# Mutating a nanobody against an Actinoplanes deaminase

The surface this nanobody covers on an Actinoplanes deaminase is a patchwork of helices and loops. Methionine, proline, isoleucine and leucine side chains offer nonpolar surface, interspersed with several acidic residues, a histidine and an arginine.

Target sequence: MTPDELVRATITAAEDGMAAGEMPIGAVVEYGGEIIATAYTQDRRRQQRLVHADLLAMTDADGQLGWRPRTHPVRLAVNLEPCLMCMGAAMALRVDEVYFGLESPADGAADLGSVWNV

Starting nanobody: QVQLQESGGGLVQAGGSLRLSCAASGNISNTFARGWYRQAPGKEREFVASILSGGSLVYADSVKGRFTISRDNAKNTVYLQMNSLKPEDTAVYYCAVIILEGRTYEDLEEYWGQGTQVTVSS

Structure prediction before any mutation:
Amino acid sequence: MTPDELVRATITAAEDGMAAGEMPIGAVVEYGGEIIATAYTQDRRRQQRLVHADLLAMTDADGQLGWRPRTHPVRLAVNLEPCLMCMGAAMALRVDEVYFGLESPADGAADLGSVWNV
Amino acid sequence: QVQLQESGGGLVQAGGSLRLSCAASGNISNTFARGWYRQAPGKEREFVASILSGGSLVYADSVKGRFTISRDNAKNTVYLQMNSLKPEDTAVYYCAVIILEGRTYEDLEEYWGQGTQVTVSS
């Protein structure tokens, strides 16, 4: 899928999250041309600070990919720049590519792939 | 700090319409989302409608086709046009804004208005 298509899928997840009472942050993991995991943030419903959309999607993808050799890139997309925790999780999972739809307005993603805004 | 002021609530007969307004003061240049929530007596606060920073409009299923969210950036104001009102729409309506004050999730700040009462009589 294109980076634009991936980021648009995260917006759909973010809308579902907002309808469920969460902040509108969504994430997807793509493998082999298919979205294999979709999540929105769940910190309000779970009363937990770590259940970010990107971490949840990566955790789900990790369970599905398991220890088998990979034949395709693993791609993460999020509608908001991942935090340090979630970037660390992406490194641990060996995510090959990270896309995000919203750059930080302050001085955020000048050194990251922020140019792919939707 | 950001302050939000709702207006436009009141008493209306079923089938009627109201337009709520939410004026923002302070710096909202980094708005991530703006929207409306409501809370009926004895119930939890529930989502009604929102505008995301990219322009996407989100509605709760219970209000789709009846409510319309819009904004006027020149006035720093968000509106909720409520048509075909039902008694079950009776609630205190709150506006909220989510502002990104940094780079990531931990830098999101949520600001709330005081609420405005909407009462729909049968």

Residues are numbered sequentially along each chain, without an antibody numbering scheme. Target residues are always marked as such, and all others belong to the binder. Each variant is made from the incumbent, the best design so far, and compared with it. All structures and binding effects here are computed, with no experimental measurement behind them.

1. F32N, S53Y, L100I and R103Y span all three CDR loops. Phe32 rests on target Pro24, Ile25 and Leu80, the last shared with Leu100. Ser53 grazes target Leu102, and Arg103 grazes target Leu80 and Glu81. At a glance, the set seems to hurt predicted binding badly. No reliable pose emerges. Losing the Phe32 ring from a nonpolar patch is a plausible cause, but four simultaneous mutations leave the blame open.

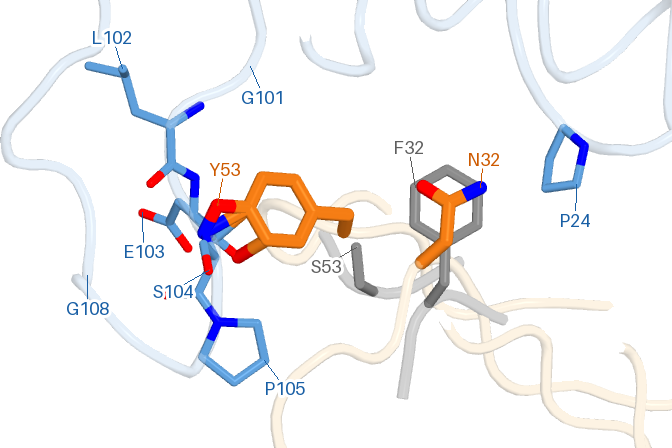
S53Y and F32N near target Pro24, Leu102 and Glu103, with old side chains in gray, new ones in orange and target residues in blue. Throughout, dashed lines are the polar contacts of just the one model drawn; only those that persist from model to model count as bonds in the text.

2. Next come L52M, L100N, R103F and L108R. Leu52, in CDR2, lies against target Pro24. In CDR3, Leu100 meets target Leu80, Arg103 makes only glancing contact, and Leu108 covers target Met23, Ile25 and Leu80. This set is predicted to underperform the incumbent by a wide margin. The complex cannot be modelled with confidence, perhaps because two leucines on greasy surface become polar or charged residues, which are costly to bury.

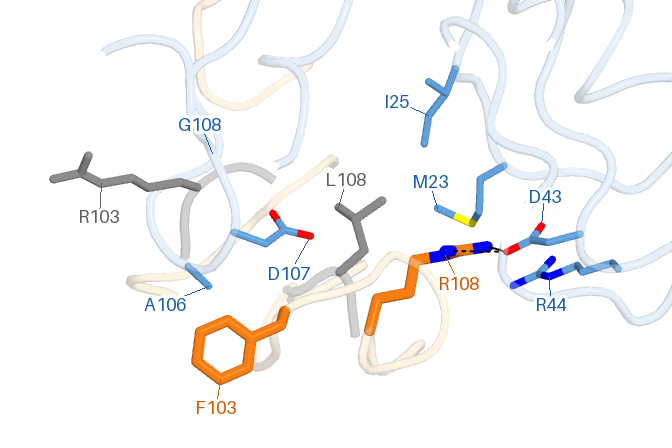
L108R and R103F, shown with target Met23, Ile25, Asp43 and Arg44.

3. V58A trims a CDR2 valine that leans on target Glu15, a helix residue. Judged against the incumbent, it confers greatly improved predicted binding and is carried forward. Ala58 keeps the same contact, while Ala33 in CDR1 now reaches target Met18. The smaller side chain may let the nanobody settle better against the helix, though these modest changes do not fully explain so large a gain.

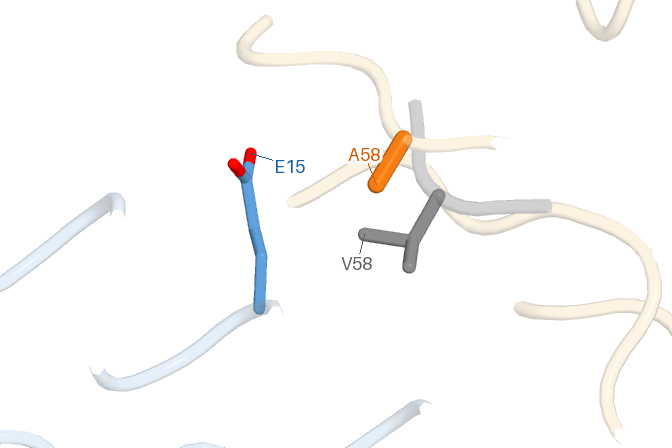
V58A beside target Glu15.

4. L100V shortens the CDR3 leucine that sits on target Leu80. The prediction marks it as affinity-reducing. Val100 loses that contact and only brushes target Glu103. Valine is still hydrophobic, but it is a carbon shorter and branches closer to the backbone, so it probably lacks the reach.

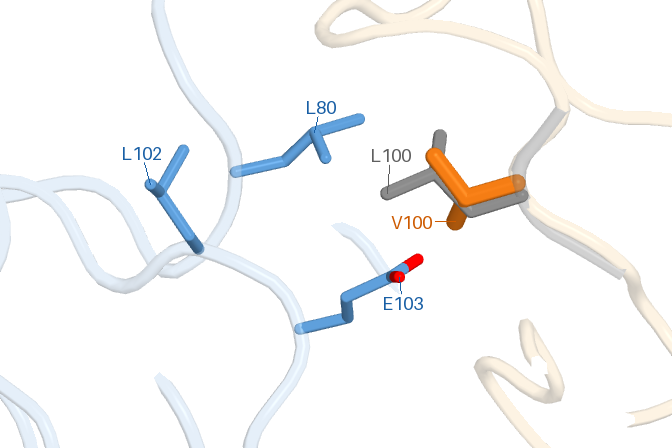
L100V with target Leu80, Leu102 and Glu103.

5. This variant combines T31L, S53Y, G54V and R103Y. Thr31 in CDR1 skims target Pro105, and Gly54 in CDR2 skims target Glu103, Gly108 and Ala109. In the incumbent, Ser53 hydrogen-bonds to target Glu103 and Arg103 forms a salt bridge with target Glu81. On a quick look, the set seems to hurt modelled binding. Tyr53 and Val54 both reach target Ile11, with Tyr53 also bonding to the backbone of target Asn79 and Val54 meeting target Leu102. Leu31 finds no lasting partner, however, and Tyr103 hardly engages. The new packing may not repay the lost bonds to two glutamates.

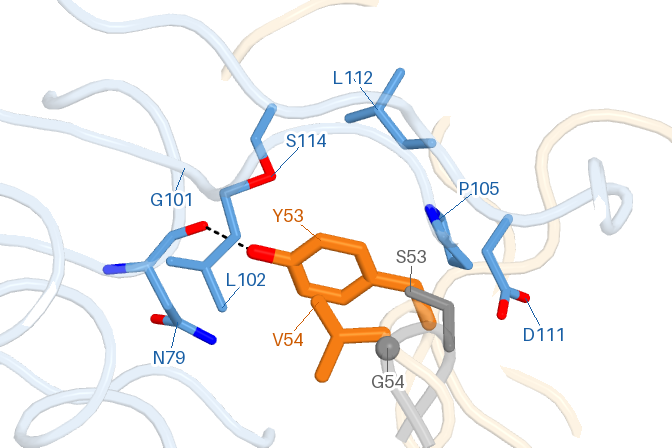
S53Y and G54V, with target Asn79, Leu102 and Pro105.

6. G35F, S53R, G54L and T104F all add bulk. Gly35, in CDR1, lightly touches target Met18. Ser53 bonds to target Glu103, which Gly54 skims, and Thr104 in CDR3 rests on target Glu81 and Cys83. The variant falls far short of the incumbent in the prediction. Every new side chain finds a partner: Phe35 on target Met18, Arg53 on target Glu103 and Ser104, Leu54 on target Ile11, and Phe104 across target Glu81 to Cys83. Yet Ala33, Leu52 and Arg103 lose packing, suggesting that the added bulk disturbs the existing fit.

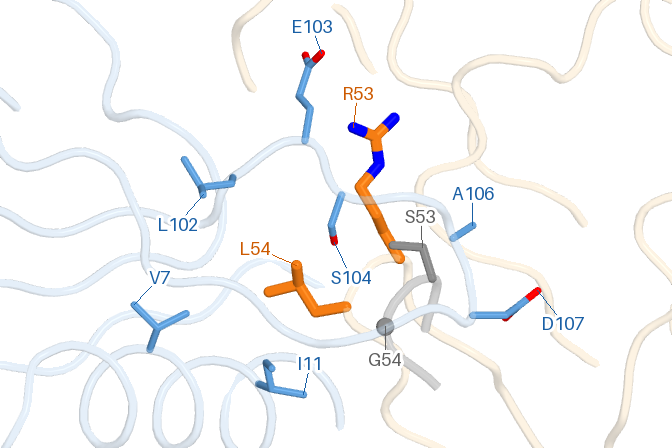
S53R and G54L among target Ile11, Leu102, Glu103 and Ser104.

7. G54Y, L100Y, T104F and Y105Q arrive together. Gly54 scarcely contacts the target, Leu100 meets target Leu80, and Thr104 meets target Glu81 and Cys83. Tyr105, in CDR3, nestles among target Ile25, Thr41, Asp43 and His52, hydrogen-bonding to the aspartate. Relative to the incumbent, predicted binding is diminished. The pose shifts, with Tyr54 on target Arg8 and Ile11, Tyr100 still on target Leu80, and Phe104 adding target Pro82. Gln105 touches target Ile25 and bonds to target His52, but gives up target Thr41 and Asp43. That loss could matter, although the shift clouds any single explanation.

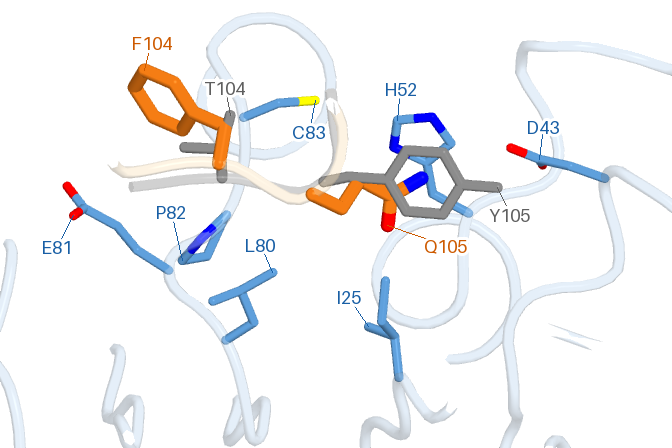
Y105Q and T104F with target Ile25, Asp43, His52 and Glu81 to Cys83.

8. I98Y replaces a CDR3 isoleucine lying on target Met23 and Pro24. It is computed to be affinity-enhancing and joins V58A in the incumbent. Tyr98 keeps both contacts and extends to target Met18. Nearby, Ala33 and Leu108 move onto target Pro24 at the expense of other contacts, Leu52 leaves it, and Phe32 gains target Asn79. Aromatic rings pack well against methionine and proline, which likely explains the benefit.

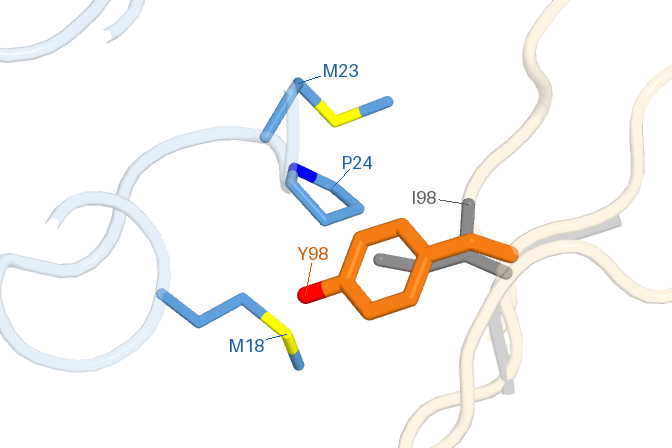
I98Y against target Met18, Met23 and Pro24.

9. Y98R exchanges that tyrosine, spanning target Met18, Met23 and Pro24, for arginine. A first look suggests severe harm to predicted binding. No dependable pose is found. The nonpolar patch presumably offers nothing to compensate for pulling a charged group out of water.

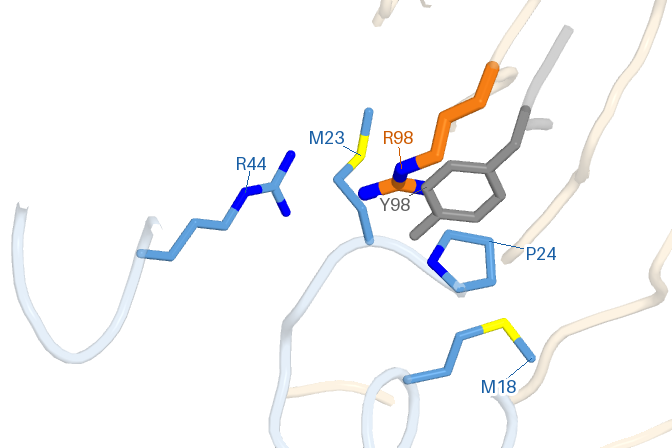
Y98R with target Met18, Met23, Pro24 and Arg44.

10. L108P alters the CDR3 leucine that now covers target Met23, Pro24 and Ile25. The variant is expected to underperform the incumbent. Pro108 retains only target Met23, and Phe32, Gly54 and Arg103 lose contacts too. Proline has less reach and restricts the backbone, so it may both uncover the patch and reshape the loop.

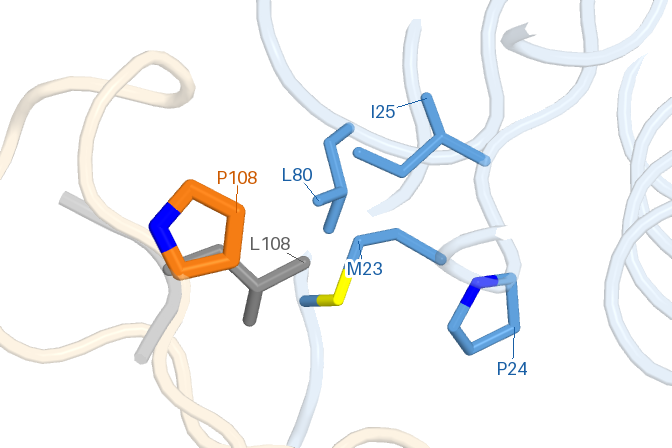
L108P beside target Met23, Pro24, Ile25 and Leu80.

11. S53K changes the CDR2 serine that hydrogen-bonds to target Glu103. Judged against the incumbent, it confers essentially no change in predicted binding and is not kept. Lys53 forms a salt bridge with that glutamate, and Ser56 gains a backbone hydrogen bond to target Ser104, while Gly54 loses its own to target Glu103. This looks like an even trade of polar interactions.

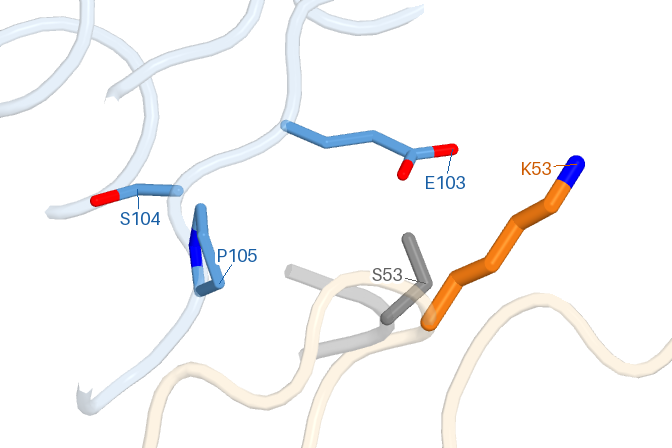
S53K near target Glu103, Ser104 and Pro105.

12. Y105R replaces the tyrosine that contacts target Met23, Ile25, Thr41 and His52 and bonds to target Asp43. The computed verdict is roughly affinity-neutral, so the incumbent stands. Arg105 lies along target Ile25 and His52 and makes a salt bridge with the aspartate. That charge pairing may be offset by narrower packing and the loss of hydrogen bonds from Ser53 and Gly54 to target Glu103.

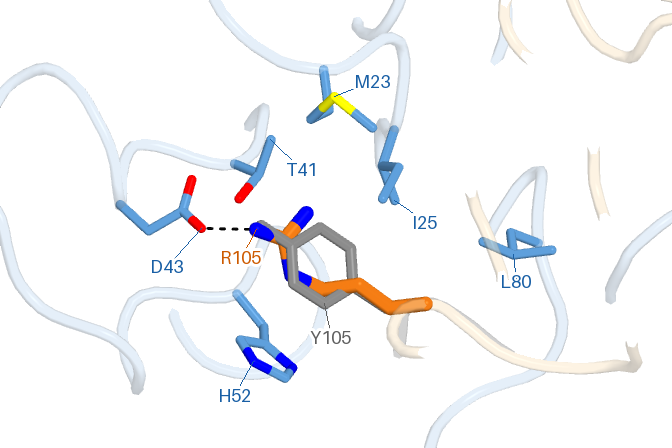
Y105R among target Ile25, Thr41, Asp43 and His52.

13. S53K and Y105R return alongside E106Y and E109R, both in CDR3. Ser53 and Tyr105 bond to target Glu103 and Asp43 respectively, Glu106 brushes target His52 and Cys83, and Glu109 has no stable contact. Together they seem to help predicted binding, and all four are carried forward. Lys53 rests on target Leu102, and Arg105 adds a hydrogen bond with target Thr41 to its salt bridge. Tyr106 takes over target Cys83 from Thr104, while Arg109 stays unengaged. Removing two negative charges and adding positive ones may suit this acidic surface, but this variant cannot apportion the credit.

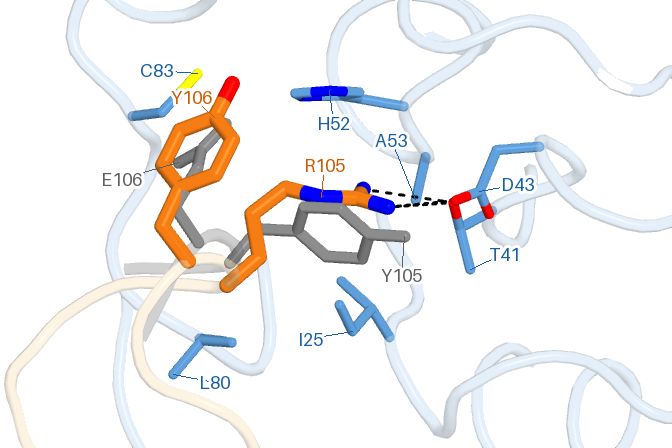
Y105R and E106Y with target Thr41, Asp43, His52 and Cys83.

14. S50E puts glutamate in place of a CDR2 serine tucked against target Met18. It is predicted to trail the incumbent badly. There is no trustworthy pose to inspect, but a longer, charged side chain probably fits poorly against methionine, and nearby target Glu15 could repel it.

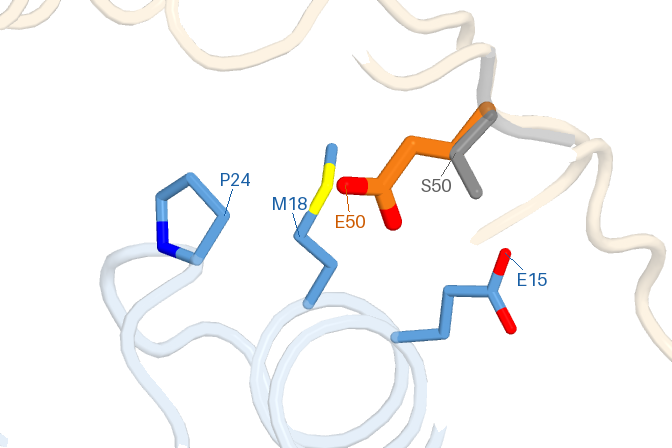
S50E laid onto the earlier design's pose, with target Glu15, Met18 and Pro24.

15. This set is A33L, S56Q, Y98L and L100D. Ala33 touches target Pro24, Ser56 in CDR2 hydrogen-bonds to target Glu15, Tyr98 spans the methionine and proline patch, and Leu100 meets target Leu80. Compared with the incumbent, modelled binding is sharply diminished, and no convincing pose results. Crowding at position 33, losing the ring at 98 and placing a charge against leucine are all possible causes.

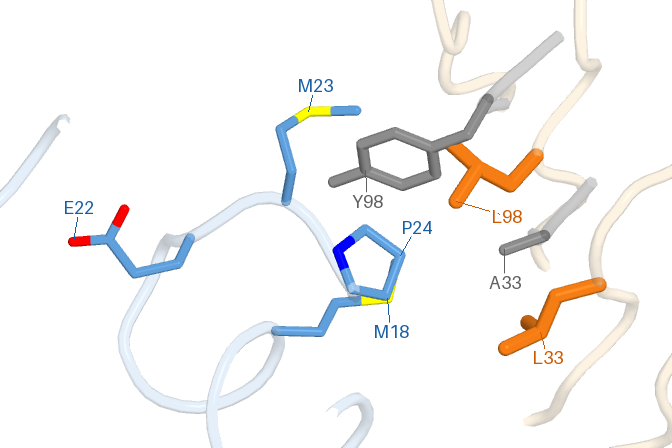
Y98L and A33L near target Met18, Glu22, Met23 and Pro24.

16. R105Y restores tyrosine where arginine lies on target Ile25 and His52 and bonds to target Thr41 and Asp43. The prediction classes it as affinity-reducing. Tyr105 keeps similar packing and hydrogen-bonds to the aspartate, and its CDR3 neighbors even gain contacts, but the salt bridge is gone. This single reversal shows that arginine contributes here, probably through its charge. Since the two residues tie in variant 12, that advantage appears to depend on the accompanying mutations.

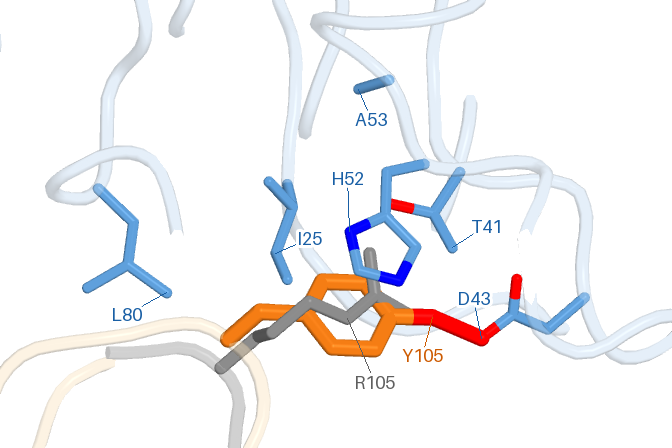
R105Y with target Ile25, Thr41, Asp43 and His52.

17. F32Y, L57D, Y98N and R105N involve all three CDRs. Phe32 contacts target Pro24, Asn79, Leu80 and Leu102, while Leu57 grazes target Glu15. Tyr98 covers the methionine and proline patch, and Arg105 pairs with target Asp43. In brief, the set seems to hurt predicted binding. Tyr32 hydrogen-bonds to target Asn79, Asp57 stays peripheral, and Asn105 bonds to target Asp54 and the backbone of target Leu80 and Glu81. Asn98 keeps only target Pro24. The new hydrogen bonds apparently cannot replace the methionine packing and the salt bridge.

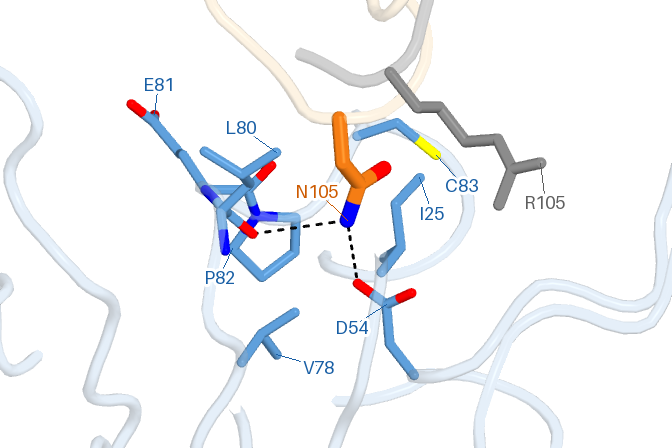
R105N among target Ile25, Asp54, Leu80 and Glu81.

18. Y98K substitutes lysine for the ring on target Met18, Met23 and Pro24. In the computed ranking it greatly underperforms the incumbent. Lys98 touches the same residues, but its positive charge sits close to target Arg44, and framework Tyr37 loses a hydrogen bond to the backbone of target Met18. Repulsion and the cost of burying a charge would explain both this result and that of Y98R.

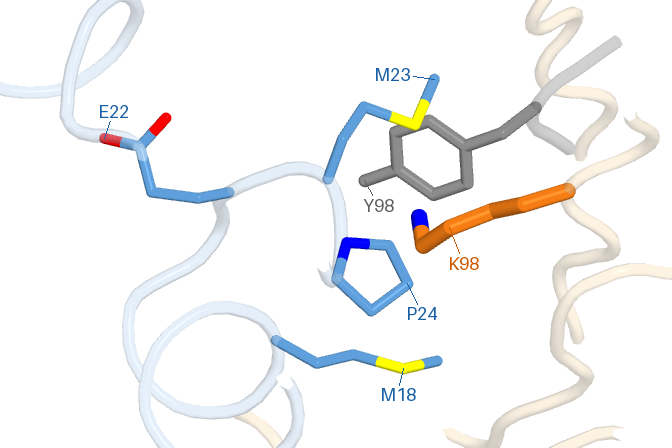
Y98K beside target Met18, Glu22, Met23 and Pro24.

The best design overall is variant 13, which carries S53K, V58A, I98Y, Y105R, E106Y and E109R. It has a confidently modelled interface and is predicted to bind far better than the starting nanobody.

Final sequence: QVQLQESGGGLVQAGGSLRLSCAASGNISNTFARGWYRQAPGKEREFVASILKGGSLAYADSVKGRFTISRDNAKNTVYLQMNSLKPEDTAVYYCAVYILEGRTRYDLREYWGQGTQVTVSS

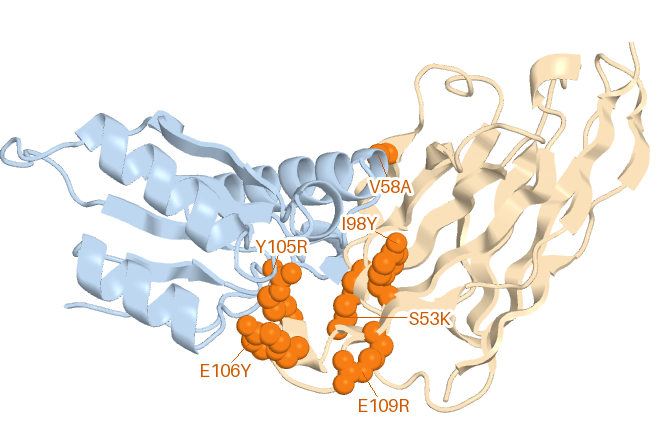
The whole final complex, with the target in pale blue, the binder in pale orange and side chains that differ from the start as orange spheres.

Against this target, the predictions favor a nonpolar center. Tyrosine is the best residue tried at position 98, where it spans target Met18, Met23 and Pro24. Leu100 reaches target Leu80, and Leu108 covers target Met23 and Ile25. Phe32 and framework Phe47 extend this packing, though neither is tested alone. Against the helix bearing target Glu15 and Met18, small residues are favored: alanine over valine at 58, and serine over glutamate at 50.

Around that center, the favored design matches charges, pairing Arg103 with target Glu81, Arg105 with target Asp43, and Glu110 with target Arg44. Of these, only Arg105 is tested individually, and its advantage appears in the company of Lys53, Tyr106 and Arg109.

The predictions argue against a positive charge at 98, glutamate at 50, valine at 100 and proline at 108. Every set that enlarges Gly54 also fares worse, although none isolates that change. New contacts alone are a poor guide, since several variants gain them while disturbing existing ones and are predicted to bind more weakly.